# A minibinder against a bacterial four-helix bundle protein

A lysine near the N terminus of the target, a bacterial four-helix bundle protein, offers a binder three things at once: a positive charge, a long aliphatic stem and an accessible backbone. None of the structures or effects below has been examined experimentally; all are model-based predictions.

Target sequence: MQDVHKLAVYAQARELAIAVYELTADFPPSERFGLTEQMRRAAVSIGSNIAEGCGRQGSRALSPFLHYALGSANELTFQLELASSLGHCANTEIDIVRARLERTRRMLIRLAEAIARSAKGVRSPSPPTSHPPPSTRGNSPAPALGSHAAAGSTPSP

Starting 66-residue binder: MSEADRVIEAHASELTPDQRRIAHRAVEIAERRGIDVDPGHVVQAAQLYLEPDDEVLEDVIALARQ

This is the structural model for those sequences.
């Protein structure tokens, strides 16, 4: 599915990742391989999971990747609160990033709900066959601790 | 204008101008093809996209189909 760029949530995830890179650029150098790296990885993982899900066939294949994206959004929520508690950036800067994160989270939820609703009403097309796990788009999602979004099961149309 | 178009306009404040176009075009296409869509779900699906184009309209119809 080449259409990930048509999704509002993908555009929002990209803008969120840019905002996180800008926010963490001012973090202390002692965080370079700590919170800076972790926050950037979580932010990038949101968009990467959306893209991975869109690269597979069928709307049901997208849903697990949206849930992985939500997991990364939850991780970033904690990391923003930690950065605030440590005094790494001004509250006004954090509030801007937090607002972008919440918009992205809401839109991920809406997309997941729309897919779930559509799947319940779907006409019975031919049963899906095994879906090839390596879709042709990009590498695996971000290398979170041994996790990789499980394969979609939707057949190629 | 269909009753579906009236439902869309009742939610217009929740949509960007492009999303309003997506919703109305999706309903128009669905009606022309005889596809039954839920107008509330058309609004919700339109919010997931940036701009109207043929692929987006097919996605919105598919997500809103009853």
């Amino acid at each position: 599915m080449q259409d990930v760029h048509k999704l509002a949530v993908y555009a929002q995830a990209r803008e969120l990742a840019i905002a996180v890179y800008e926010l963490t650029a001012d973090f202390p150098p002692s965080e370079r391989f700590g919170l800076t790296e972790q926050m950037r990885r979580a932010a990038v993982s949101i968009g990467s999971n959306i893209a991975e899900g869109c690269g597979r066939q069928g709307s049901r294949a997208l849903s697990p990747f949206l849930h992985y994206a939500l997991g990364s959004a939850n991780e970033l929520t904690f990391q923003l609160e930690l950065a605030s508690s440590l005094g790494h950036c001004a509250n006004t800067e954090i509030d801007i990033v937090r607002a972008r994160l919440e918009r992205t989270r809401r839109m991920l939820i809406r997309l997941a709900e729309a897919i779930a609703r559509s799947a319940k009403g779907v006409r019975s097309p031919s049963p899906p066959t095994s879906h090839p796990p390596p879709s042709t788009r990009g590498n695996s999602p971000a290398p979170a601790l041994g996790s990789h979004a499980a394969a979609g099961s939707t057949p190629s149309p | 204008m269909s009753e579906a178009d009236r439902v869309i306009e009742a939610h217009a404040s929740e949509l960007t101008p492009d999303q309003r176009r997506i919703a109305h075009r999706a309903v128009e296409i669905a009606e022309r093809r005889g596809i039954d869509v839920d107008p509330g779900h058309v609004v919700q699906a339109a919010q997931l996209y940036l701009e109207p184009d043929d692929e987006v309209l097919e996605d919105v119809i598919a997500l809103a189909r009853q």

That lysine, target Lys6, forms salt bridges with binder Asp53 and Glu55 and a backbone hydrogen bond with binder Leu50. The site continues along a target helix bearing Arg110, Leu111, Ala114, Ile115 and Arg117, which faces the binder's helices 3 and 4. Each mutant is made from, and compared with, the best design so far, called the working design.

## The binder loop and its flanking helices

Once Y49F is introduced in the loop after helix 3, the predicted interaction with the target strengthens. Binder Tyr49 lies against target Lys6 and Leu7; Phe49 keeps both contacts and adds Met1. Removing the hydroxyl may let the ring settle better among these largely nonpolar groups. The edit is carried forward.

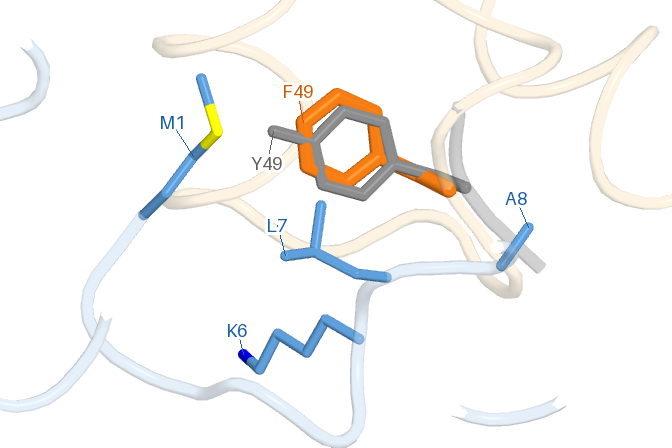
Y49F beside target Met1, Lys6, Leu7 and Ala8, with the old side chain gray, the new one orange and target residues blue. Dashes in these pictures mark polar contacts in a single prediction; the text follows the consensus of the predictions, so the two can differ.

Consider F49M together with E55L in helix 4. Relative to the working design, predicted affinity is greatly lowered, and the binder can no longer be placed reliably. The pair removes both the ring lying against target Met1, Lys6 and Leu7 and a carboxylate paired with Lys6. Either loss could matter, and neither edit is kept.

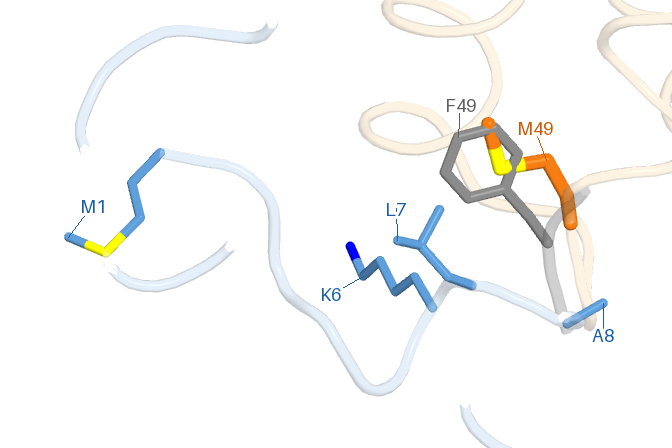
F49M with target Met1, Lys6, Leu7 and Ala8.

Taken as a pair, L48I in helix 3 and L63F in helix 4 appear to disfavor modelled binding. Binder Ile48 retains the backbone hydrogen bond to target Ala8 and contact with Leu111, but loses Met107 and Arg110. Binder Phe63 keeps target Met1, Ala114 and Ile115, adding Ser118 and a backbone hydrogen bond to Arg117. Elsewhere, binder Gln47 gains target Arg110 and binder Leu50 gains Ala11, while binder Asp59 leaves Met1. The branched isoleucine may fit poorly, but the edits cannot be separated, and both are dropped.

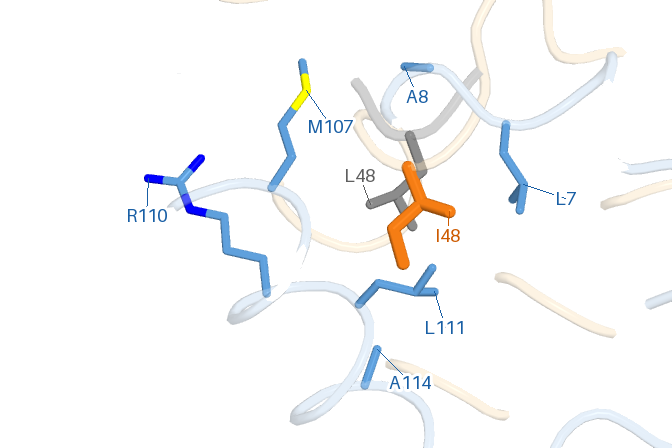
L48I with target Ala8, Met107, Arg110 and Leu111.

What the F49Y, E55Q mutant does to predicted binding is reduce it. Binder Tyr49 touches the same target residues as Phe49, whereas neutral Gln55 loses the salt bridge to target Lys6 and finds no lasting partner. The lost charge pair is a plausible cause, although restoring tyrosine also undoes the earlier gain. Binder Phe49 and Glu55 stay.

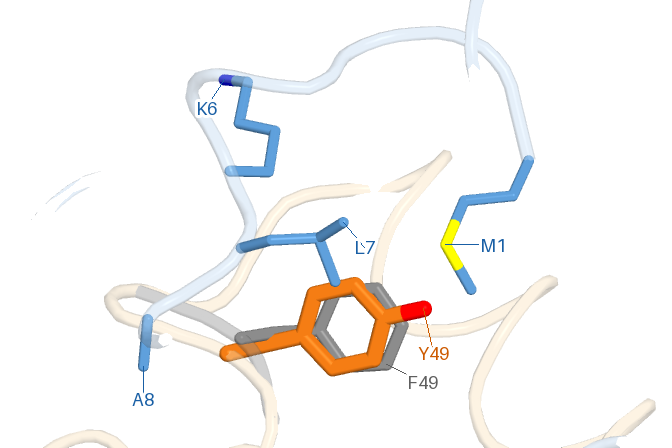
F49Y with target Met1, Lys6, Leu7 and Ala8.

## The face against the target's long helical stretch

Predicted affinity class for L48F: greatly improved. Binder Phe48 preserves leucine's backbone hydrogen bond to target Ala8 and its contacts with Met107, Arg110 and Leu111, and extends to Ala114. The broad ring probably covers more of this hydrophobic patch, where the small alanine leaves room. It joins Phe49 in the working design.

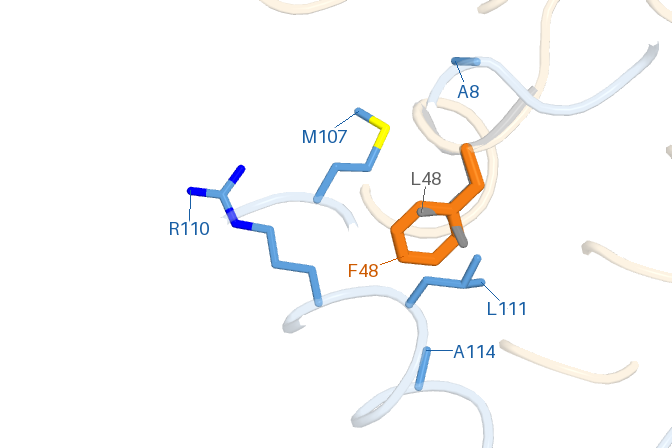
L48F with target Ala8, Met107, Arg110, Leu111 and Ala114.

Once L63R and the C-terminal Q66L are introduced, the predicted interaction weakens sharply, leaving no dependable model of the complex. In the working design, binder Leu63 rests on target Met1, Ala114 and Ile115, while binder Gln66 only grazes Arg123. A charge on that nonpolar patch is the likelier problem, though this is not isolated. Both edits are discarded.

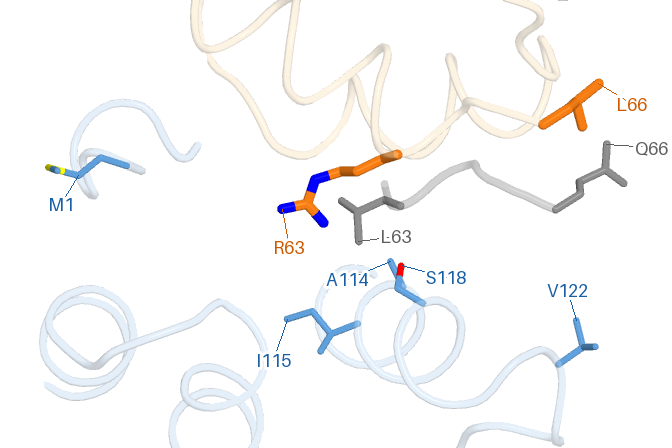
L63R and Q66L with target Met1, Ala114, Ile115, Ser118 and Val122.

Consider F49H with L63I. Predicted affinity is greatly lowered, and the binding mode again becomes uncertain. Histidine puts a smaller, polar ring where binder Phe49 meets target Met1 and Leu7. Isoleucine shifts the branch of binder Leu63 toward the backbone, perhaps spoiling its fit against target Ala114 and Ile115. The share of each is unknown, and the working design stands.

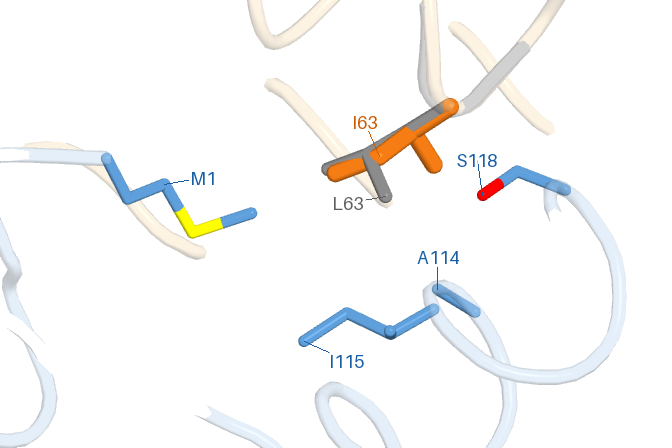
L63I, with the mutant laid onto the earlier design's pose, near target Met1, Ala114, Ile115 and Ser118.

Taken on its own, L63V appears to disfavor modelled binding strongly. Binder Val63 loses target Ile115 and merely brushes Met1, Ala114, Arg117 and Ser118; binder Leu50 also stops resting against target Lys6. Hydrophobicity alone seems insufficient here, as valine probably lacks the necessary reach. Leucine is retained.

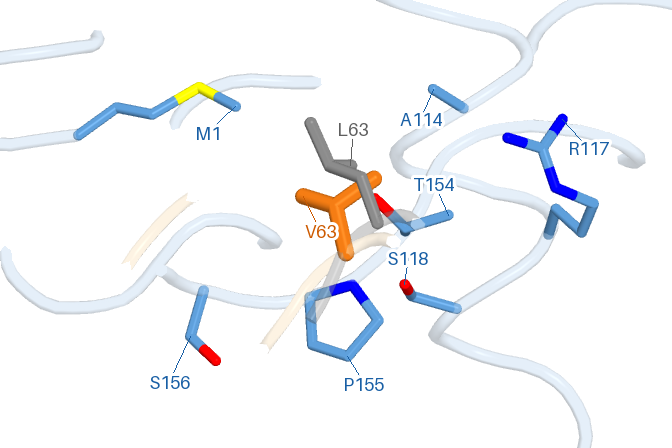
L63V with target Met1, Ala114, Arg117 and Ser118.

What the H41D, F48L mutant, with both edits in helix 3, does to predicted binding is reduce it greatly. Binder His41 lies along target Arg117, which Asp41 scarcely reaches despite its complementary charge. Binder Leu48 gives up target Met107 and Ala114, and binder Leu50 loses side-chain contact with Lys6. Undoing L48F could explain the decline, so the cost of aspartate remains unclear. Neither edit is adopted.

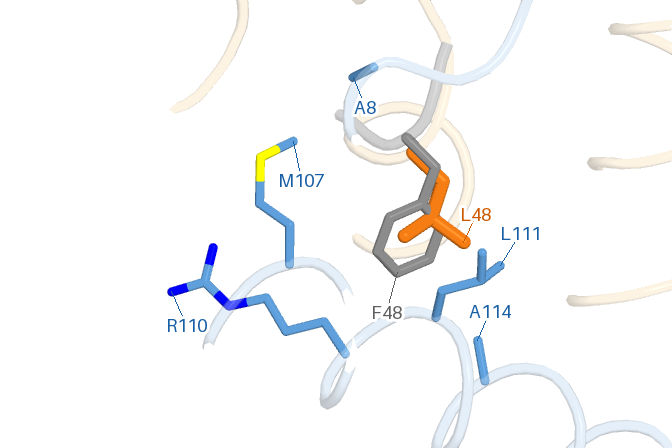
F48L with target Ala8, Met107, Arg110, Leu111 and Ala114.

## The edges near target Met1 and Arg117

Predicted affinity class for D59E, in helix 4: essentially unaltered. Binder Glu59 touches target Met1 as aspartate does and adds a hydrogen bond to its backbone. A bond at a chain end, in competition with water, may be worth little. Aspartate remains.

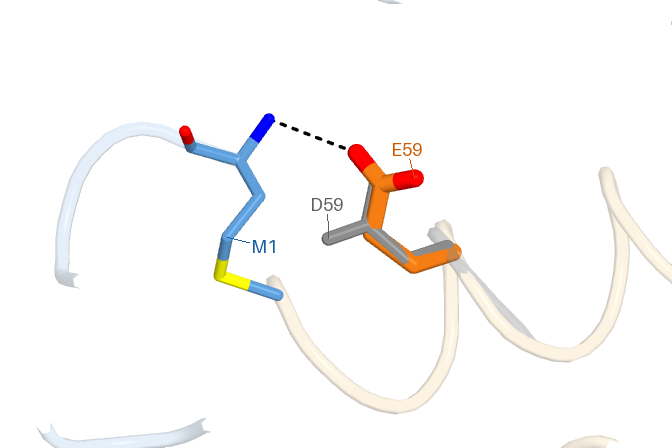
D59E with target Met1.

Once Q44E in helix 3 and A64S in helix 4 are introduced, the predicted interaction strengthens. Binder Gln44 only skims target Arg117, whereas the similarly long but negative Glu44 forms a salt bridge with it. Binder position 64 has no persistent target contact as either alanine or serine. The charge pair is the natural explanation, though it is not tested alone. Both edits enter the working design.

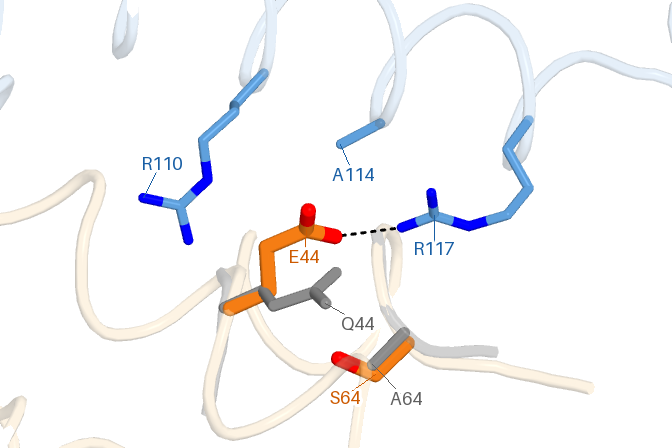
Q44E and A64S with target Arg110, Ala114 and Arg117.

## Side chains across the loop and helices

Consider F49L. Relative to the working design, predicted affinity is greatly lowered. Binder Phe49 sits against target Met1 and Leu7, but Leu49 loses Leu7 and makes only glancing contact with Met1, Lys6 and Ala8. Binder Asp53 also loses its packing against target Lys6. A short, forked side chain apparently cannot replace the flat ring, and the edit is dropped.

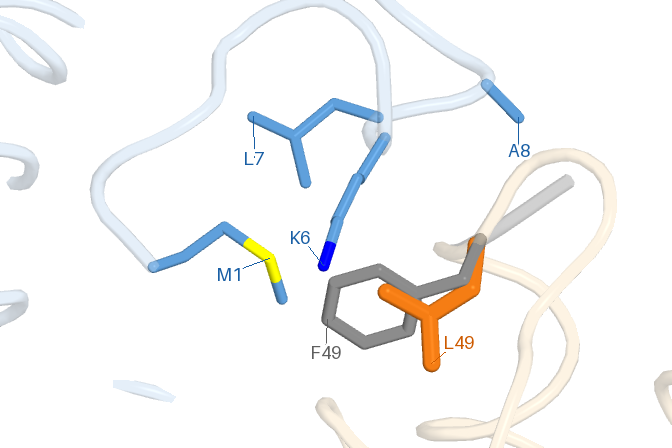
F49L with target Met1, Lys6, Leu7 and Ala8.

Taken on its own, F49M appears to disfavor modelled binding, though less severely than F49L. Binder Met49 keeps target Leu7 but loses Met1. Its length and flexibility may recover part of the ring's fit. This suggests that F49M contributed to the earlier decline with E55L, without necessarily explaining all of it. Phenylalanine stays.

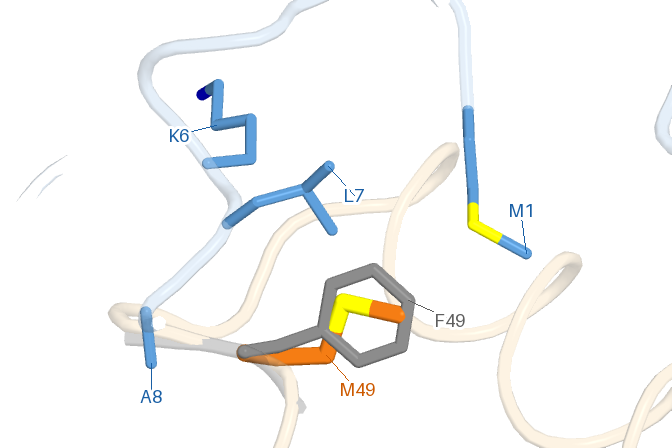
F49M with target Met1, Lys6, Leu7 and Ala8.

What the H41Y mutant does to predicted binding is essentially nothing. Binder Tyr41 still lies against target Arg117 but lacks histidine's hydrogen bond to it, while the backbone of binder Leu63 gains one to the same arginine. These changes may offset each other, or ring contact may suffice. Histidine is kept.

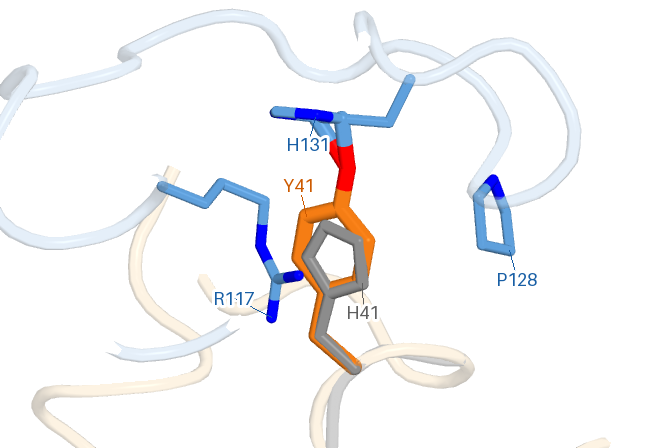
H41Y, with the old binder laid onto the new pose, near target Arg117, Pro128 and His131.

Predicted affinity class for F48L alone: severely compromised. Binder Leu48 keeps the backbone hydrogen bond to target Ala8 and contact with Arg110 and Leu111, but loses Met107 and Ala114. A new contact between binder Phe49 and target Lys6 does not compensate. The result supports a need for the ring's breadth, and Phe48 remains.

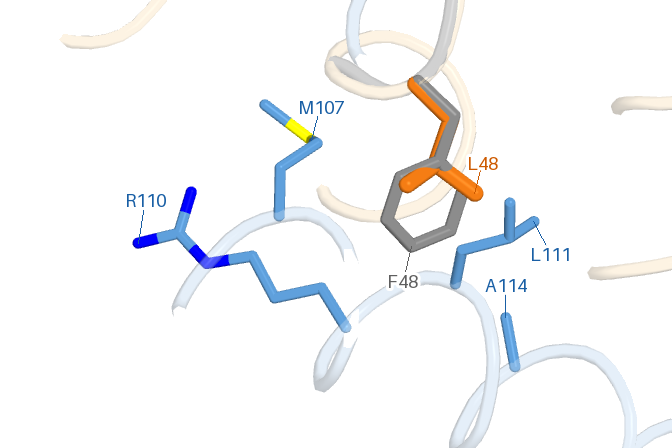
F48L, with the old binder laid onto the new pose, near target Met107, Arg110, Leu111 and Ala114.

Once D59L is introduced, the predicted interaction persists about unaltered. Binder Leu59 touches target Met1 just as aspartate does. Elsewhere, binder His41 loses its hydrogen bond to target Arg117, and binder Leu50 and Leu63 lose packing against target Lys6 and Met1, respectively. The contacts do not explain why these losses cost so little. The edit is not carried forward.

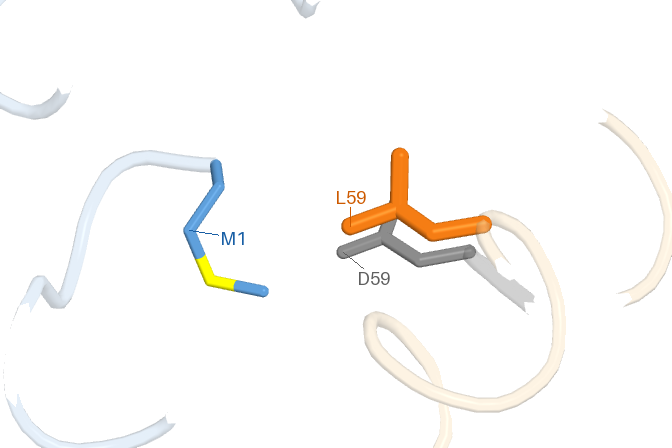
D59L with target Met1.

## The whole interface

The best design carries Q44E, L48F, Y49F and A64S. Its interface is modelled with confidence, and its predicted binding is far better than that of the starting binder.

Final sequence: MSEADRVIEAHASELTPDQRRIAHRAVEIAERRGIDVDPGHVVEAAQFFLEPDDEVLEDVIALSRQ

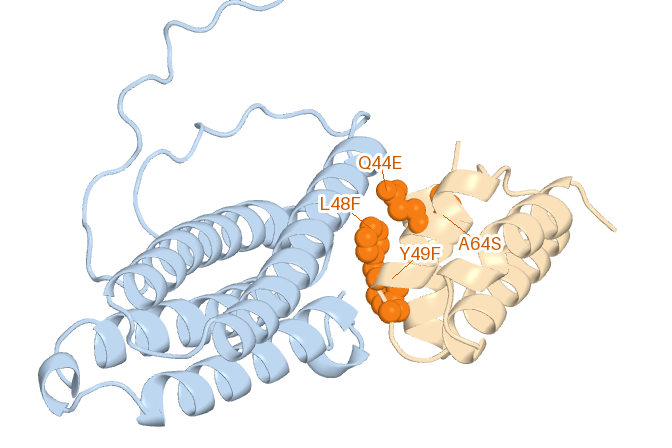
The final complex, with the target pale blue, the binder pale orange and the side chains that differ from the start shown as orange spheres.

The predictions favor three hydrophobic anchors on the binder: phenylalanine at 48, spanning target Met107, Arg110, Leu111 and Ala114; phenylalanine at 49, against Met1 and Leu7; and leucine at 63, reaching Met1, Ala114 and Ile115. Backbone hydrogen bonds from binder positions 48 and 50 to target Ala8 and Lys6 align this core.

Around it, the models favor acidic partners for the target's basic residues, with binder Asp53 and Glu55 at Lys6 and binder Glu44 at Arg117, although no mutant isolates these charges. Binder position 41 accepts histidine or tyrosine, and position 59 accepts aspartate, glutamate or leucine. The clearest things to avoid are leucine at 48, leucine, methionine or tyrosine at 49, and valine at 63. Charging position 63 or neutralizing position 55 also looks unfavorable, on evidence from paired edits only.